Reading substitutions in a nanobody against 5-hydroxyisourate hydrolase

The starting design is a nanobody of 115 residues, modelled against 5-hydroxyisourate hydrolase from Saccharomycetales. It lies across a set of the target's strands and reaches the loops around them, including the C-terminal tail. All structures and binding effects described here come from computation, and none has been measured.

Target sequence: MVDPITCHILDTTLGKPASNVIVQLYHVSDTSETAKIQQFAISRTDNDGRIKNWTFDQNNADNEKYGIQGNQWVKLVPGVYKIKFLTGKYFINQNNNRTFFPYVEIIFQVDDPDEHYHIPLLLSNHSYTTYRGS

Starting nanobody: QVQLQESGGGLVQAGGSLRLSCAASGSISRNSEMTWYRQAPGKQREWVATMFGELLIVYASSVEGRFTLSRDNAKNTVYLQMNSLKPEDTAVYYCNLEQRGGYYWGQGTQVTVSS

Predicted structure:
Amino acid sequence: MVDPITCHILDTTLGKPASNVIVQLYHVSDTSETAKIQQFAISRTDNDGRIKNWTFDQNNADNEKYGIQGNQWVKLVPGVYKIKFLTGKYFINQNNNRTFFPYVEIIFQVDDPDEHYHIPLLLSNHSYTTYRGS
Amino acid sequence: QVQLQESGGGLVQAGGSLRLSCAASGSISRNSEMTWYRQAPGKQREWVATMFGELLIVYASSVEGRFTLSRDNAKNTVYLQMNSLKPEDTAVYYCNLEQRGGYYWGQGTQVTVSS
């Protein structure tokens, strides 16, 4: 079963999926300057450059509040989220290359918990593109 | 539930062209991902091209400039126009649709490029 938030990374410099990219998910308390940002999930992209399921911190006291039971995402909670792609580490691991983007962060809104939210990242050394996927 | 059916494969001489079709049994979302993959015998599946939504298309470096993705929403169909075909393009081509948390594959269509 696919988790309610997924991503897909394509390396447009090399023309291939970006595999083994570390990606983190955070809850964001609101959109203000003083928002609290708390990581709750992490994963790595597979050979197709995709994350379909996440690993959750078992010691996080807020897990049940945000719909996580054990290592399962059982419901999606409306709110503000941040996805963080560790792109600098990816480029270093590929060719020890410098990158303009040591990481990429995208903040997005989940309004309807019954929808699926897919975050693609088209990544090159000098640009990136995303859009709201489904 | 969406079912995908590829068509348009066949035997063609090097330098020739083919147009593959991937027809979906239901509507394709405006914010879906439609991907073509290919797999030659004994090799790992290779990413060919992805259309993100309706406008944003990326290609593998081995096919860029030769292959073109397009879609026809009225027919729920995505097309892969393959020009300047080479023997190394020989493979079974699969379409894949990702939308609304679903992840769907077709059965594949064979493309054989003779020298």

Residues are numbered sequentially along each chain, not by an antibody numbering scheme. One side of the interface is largely hydrophobic. The binder's CDR2 residues F52, L56 and V58 share a patch formed by the target's L10, P120, L122 and Y131, while framework residue W47 rests on the target's L10, G15, K16 and P17.

The other side is more polar. The binder's E33 hydrogen-bonds to the target's H8 and H118, and both E33 and E98 form salt bridges with the target's R50. The binder's Y103 lies against the target's R50 and K52, and its Y37 and R45 meet the target's D48. At the tail, the binder's N31, R100 and G101 hydrogen-bond to the target's last residue, S134. Each trial is compared with the template, meaning the best design so far.

What happens with N31R/R100H, which changes both CDR1 and CDR3? The pair is expected to help, and it becomes the template. Like the asparagine before it, the binder's R31 lies against the target's G133 and S134 and hydrogen-bonds to S134. It also reaches the target's R132 and adds a hydrogen bond to the backbone of G133. H100 keeps the backbone-to-backbone bond with S134 but loses the arginine's other bond to it, and the binder's V58 gains contact with the target's T12. Broader coverage of the tail may outweigh having two arginines close together, though neither substitution can be credited alone.

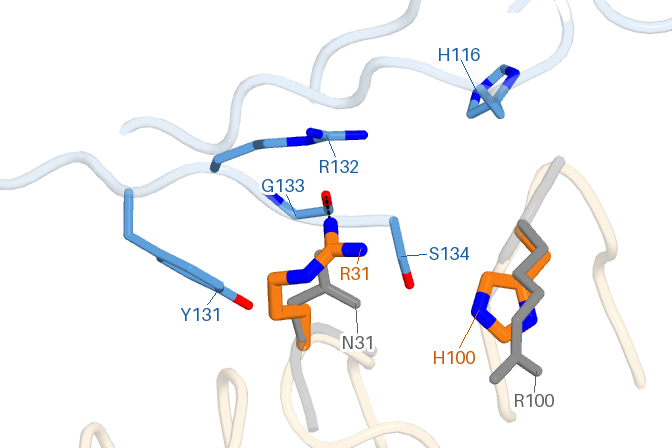
N31R/R100H near the target's H116 and Y131 to S134, with old side chains in gray, new ones in orange and target residues in blue. Each close-up shows one of several predicted models, with close polar atoms joined by dashes; some don't hold up in repeat predictions, and the text doesn't count them.

How does T35R, in CDR1, compare with the template? It scores far below it. The binder's T35 only grazes the target's R50, and with arginine in its place the complex has no reliable predicted arrangement. A long, positive side chain probably suffers from both crowding and repulsion beside R50.

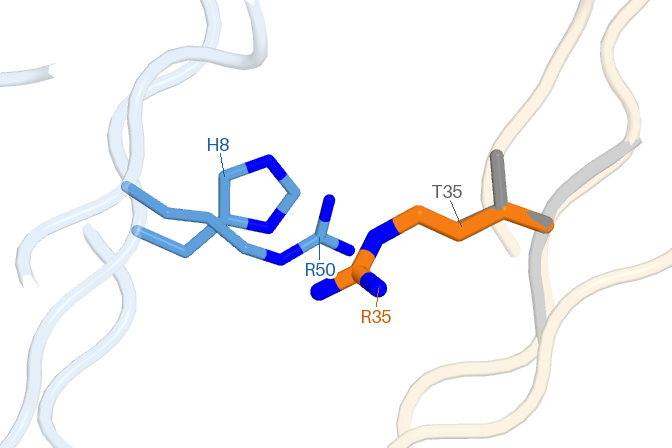
T35R laid onto the earlier design's pose, with the target's H8 and R50.

What does G101A do in CDR3? It is expected to hurt. The binder's glycine makes only glancing contact with the target's V2, H116 and S134, whereas alanine settles against H116. That added contact brings no net benefit, perhaps because the loop relies on the close approach or backbone freedom that glycine allows.

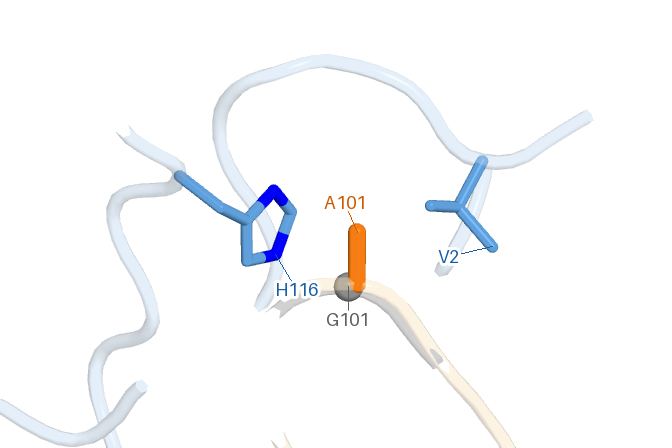
G101A with the target's V2 and H116.

And G101L, at the same position? Leucine scores far below the template. The glycine's light contact with the target's V2, H116 and S134 gives way to a complex that cannot be modelled with confidence. Since leucine fares worse than alanine, a shortage of room is a reasonable inference.

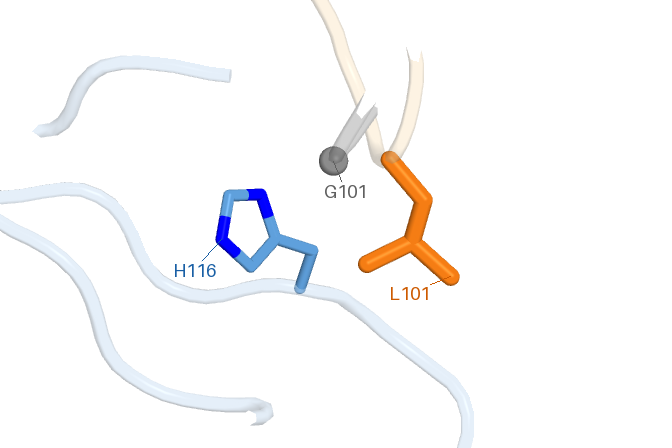
G101L beside the target's H116.

What follows from G53Y/G101L, which replaces a glycine in CDR2 and another in CDR3? This combination is expected to hurt badly. In the template, the backbone of the binder's G53 hydrogen-bonds to the target's Y131, but the variant has no dependable placement. G101L has that effect by itself, so the trial shows only that tyrosine at 53 does not rescue it.

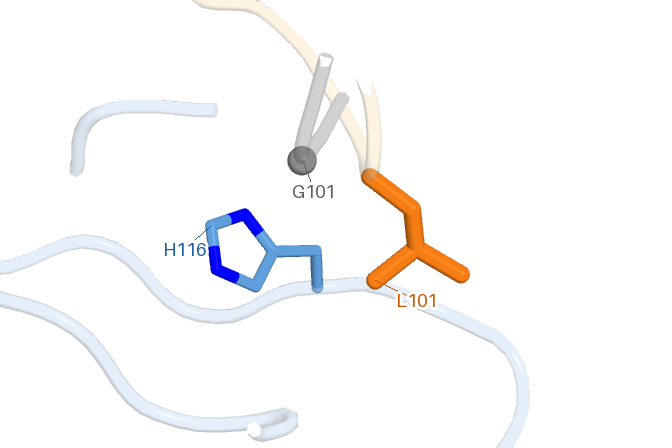
The G101L substitution of G53Y/G101L, with the target's H116.

How does the binder fare with T35I? It scores below the template. Isoleucine, like threonine, only brushes the target's R50. Elsewhere, the binder's E98 gains contact with the target's H118, while V58 loses contact with the target's T12. These shifts do not clearly explain the result, although both this trial and T35R would fit a preference for a small, polar residue at 35.

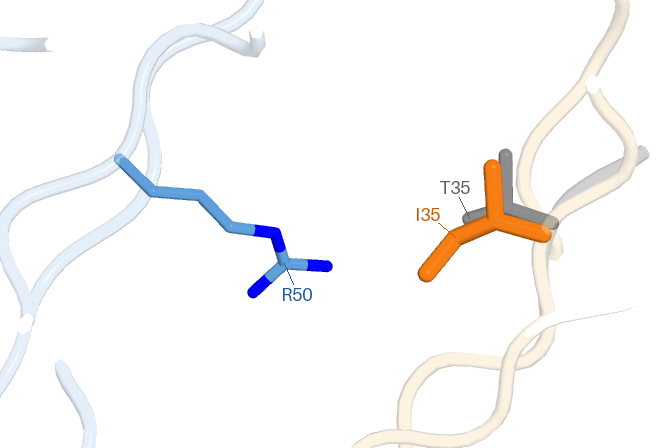
T35I next to the target's R50.

What is the effect of S32T/N96R, in CDR1 and CDR3? The prediction falls far below the template. Before the change, the backbone of the binder's S32 hydrogen-bonds to the target's Y131, and N96 sits at the edge of the target's R50. Afterwards, the binder cannot be placed reliably. Another positive charge near R50 is a plausible cause, but the extra methyl group at 32 could also contribute, and the trial does not separate them.

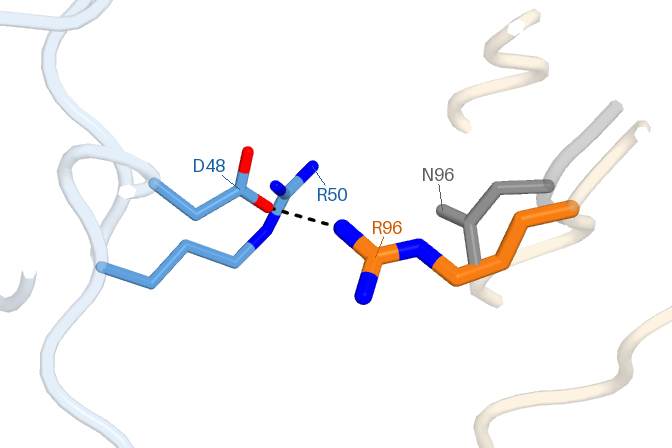
The N96R substitution of S32T/N96R, with the target's D48 and R50.

Where does S32G/Y103E, also in CDR1 and CDR3, stand? It scores about level with the template, which stays as it is. Glycine at 32 loses the hydrogen bond to the target's Y131 and keeps only faint contact with Y131 and S134. The binder's Y103 lies against the target's R50 and K52 and hydrogen-bonds to R50, and glutamate trades all this for a salt bridge with K52. A negative charge is a natural partner for lysine, so gains and losses may cancel, or each substitution may simply matter little.

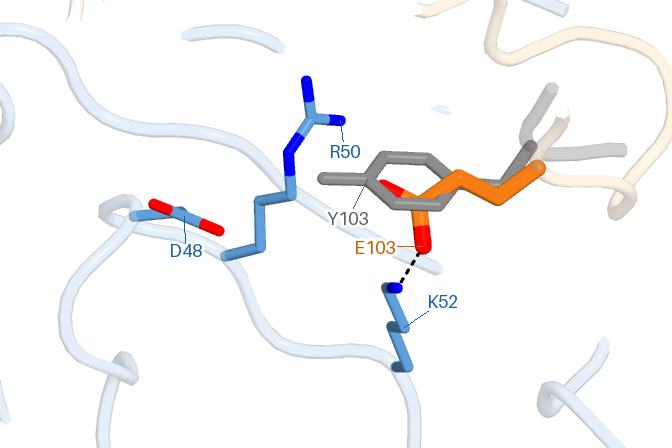
The Y103E substitution of S32G/Y103E, with the target's D48, R50 and K52.

What does the model make of G101I? It is expected to hurt greatly. As with leucine, replacing the glycine that skims the target's V2, H116 and S134 leaves no trustworthy model of the complex. Isoleucine branches right next to the backbone, and its result supports the inference that this part of CDR3 has little space for a side chain.

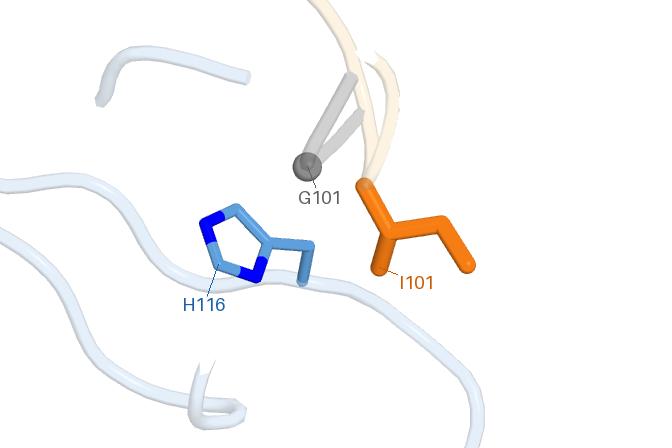
G101I beside the target's H116.

How does F52H play out in CDR2? Histidine scores below phenylalanine. The binder's F52 spans the target's L10, P120, L122 and Y131. H52 keeps L122 and Y131 and hydrogen-bonds to the latter, but no longer covers L10 or P120. The binder also loses the bond from G53 to the target's Y131 and the contact between V58 and the target's T12. The smaller, more polar ring appears to suit this hydrophobic patch less well, even with its new hydrogen bond.

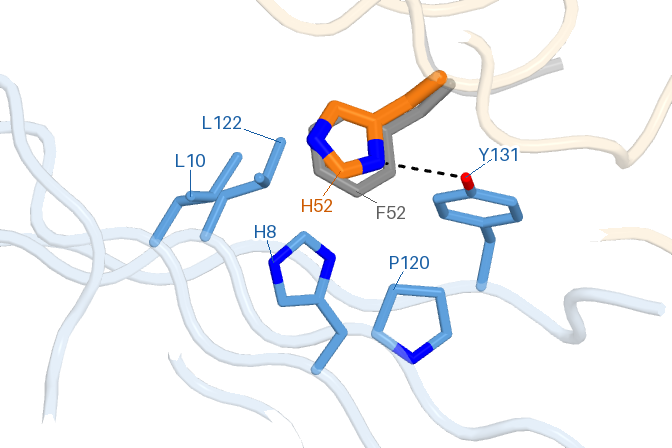
F52H among the target's H8, L10, P120, L122 and Y131.

What does R31L do in CDR1? This substitution is expected to hurt. Leucine still lies against the target's R132, G133 and S134 and keeps the backbone-mediated bonds to S134. It removes the close approach of two positive charges, but also gives up the hydrogen bond to the backbone of G133. The tail may prefer a long, polar partner to a nonpolar one, enough to offset any repulsion from R132.

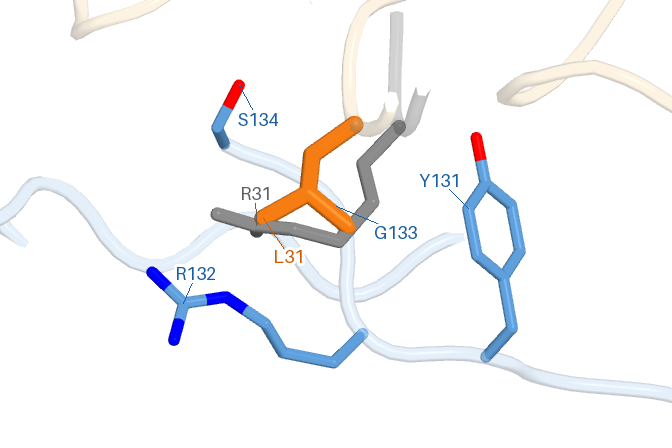
R31L with the target's Y131, R132, G133 and S134.

What comes of E33W/Y103D, in CDR1 and CDR3? Together they score far below the template. Tryptophan contacts the target's H8, L10, P120 and L122, but gives up the glutamate's hydrogen bonds to H8 and H118 and its salt bridge with R50. D103 replaces the tyrosine's contacts with salt bridges to the target's R50 and K52.

The neighbours shift too. The binder's N96 and E98 gain contacts with the target's R50, and E98 hydrogen-bonds to its H8. Meanwhile the binder's F52 comes away from the target's L10, and R31 loses its bond to the target's G133. Losing the polar network of E33 is a likely cost, but the two substitutions cannot be weighed separately here.

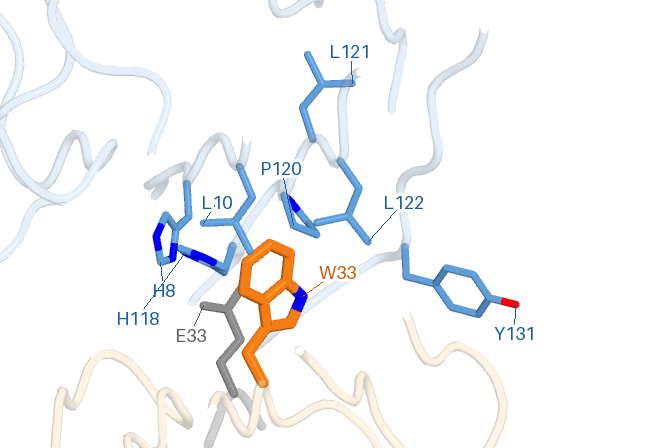
The E33W substitution of E33W/Y103D, with target residues including H8, L10, H118, P120 and L122.

How does F52Y/H100I, in CDR2 and CDR3, turn out? It is expected to hurt severely. The template has the binder's F52 on the target's L10, P120, L122 and Y131, and the backbone of H100 bonded to the target's S134. The variant yields no convincing arrangement. The tyrosine's hydroxyl may be hard to accommodate in the hydrophobic patch, in keeping with F52H, or isoleucine may disturb CDR3. Either or both could be responsible.

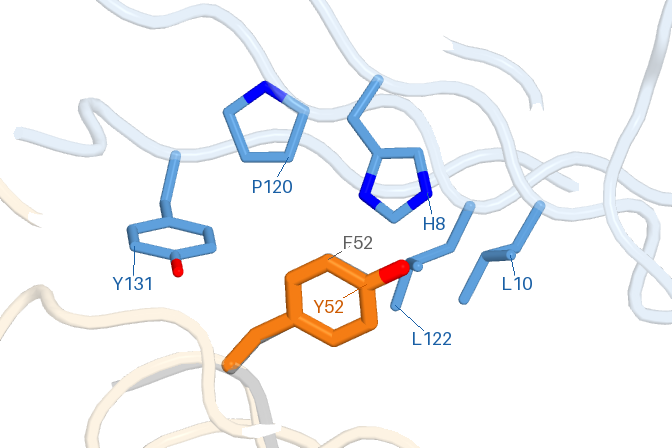
The F52Y substitution of F52Y/H100I laid onto the earlier design's pose, with the target's H8, L10, P120, L122 and Y131.

What about E33D, which shortens a CDR1 side chain by one carbon? Aspartate scores far below glutamate. The binder's E33 links the target's H8, H118 and R50, and with D33 the placement of the binder becomes uncertain. The charge is unchanged, so reach and geometry seem to matter, as a shorter side chain may be unable to meet these partners together.

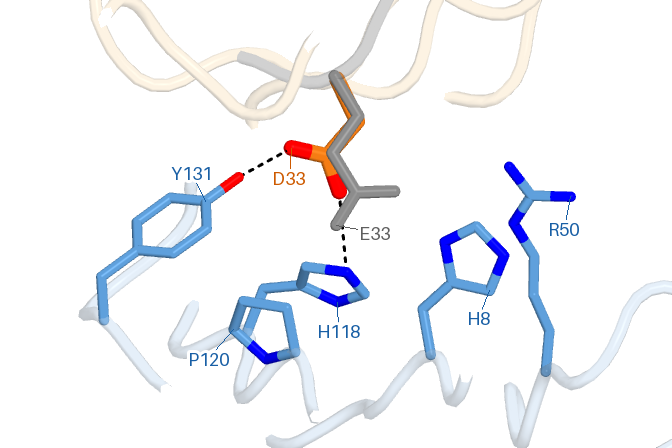
E33D with the target's H8, R50, H118, P120 and Y131.

What is the result of E98F in CDR3? It is expected to help greatly, and it becomes the template. The binder gives up the salt bridge from E98 to the target's R50, and phenylalanine lies against the target's H116 and H118 instead. The binder's Y37 gains a hydrogen bond to the target's D48, and S61 gains one to the backbone of the target's L14, while R31 loses its bond to the target's G133. An aromatic ring is a good partner for histidine rings, and the lost salt bridge may be affordable because E33 still pairs with R50.

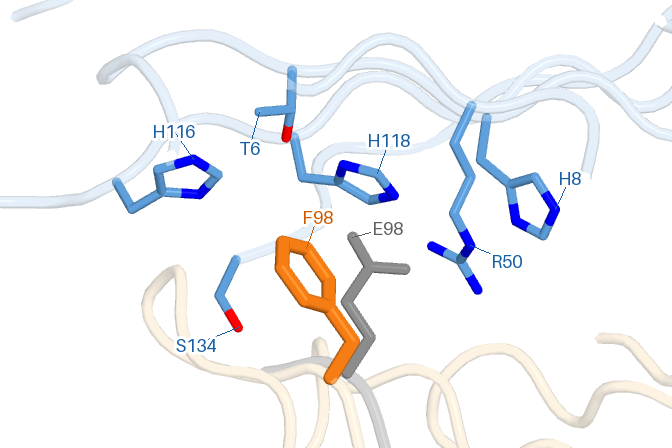
E98F with the target's T6, H8, R50, H116, H118 and S134.

The best design overall carries N31R/E98F/R100H. It scores far above the starting design, and its interface is predicted with confidence.

Final nanobody: QVQLQESGGGLVQAGGSLRLSCAASGSISRRSEMTWYRQAPGKQREWVATMFGELLIVYASSVEGRFTLSRDNAKNTVYLQMNSLKPEDTAVYYCNLFQHGGYYWGQGTQVTVSS

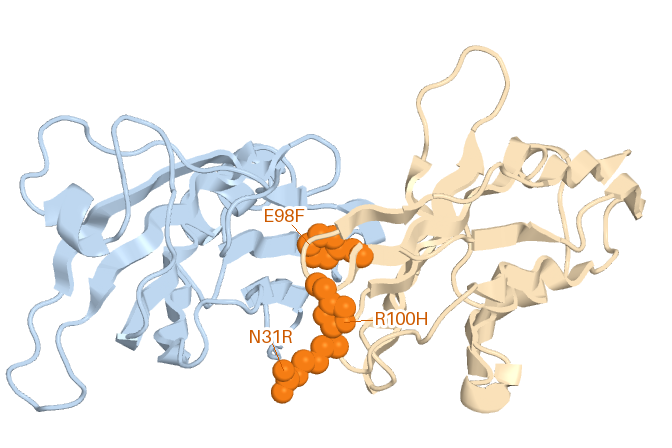
The whole final complex, with the target in pale blue, the binder in pale orange and the side chains that differ from the start as orange spheres.

For this target, the predictions favor a binder that combines a well-fitted polar centre with aromatic contacts on either side. Position 33 calls for glutamate, long enough to join the target's H8, H118 and R50. Phenylalanine suits position 98, against the target's H116 and H118, and position 52, on the target's L10, P120, L122 and Y131. The binder's W47, L56 and V58 extend the hydrophobic contact, though no trial tests them.

At the target's tail, arginine is favored over leucine at binder position 31, and the backbones of residues 31, 100 and 101 hydrogen-bond to the target's S134. Glycine is preferred at 101 and threonine at 35. Position 103 may be more forgiving, although glutamate is tried there only alongside another substitution.

The predictions argue against bulk at 101, a shorter acid at 33, a polar ring at 52 and added positive charge beside the target's R50. They also caution against valuing a contact for its own sake, since a new hydrogen bond can accompany a poorer design, and the largest expected gain comes from trading a salt bridge for aromatic packing.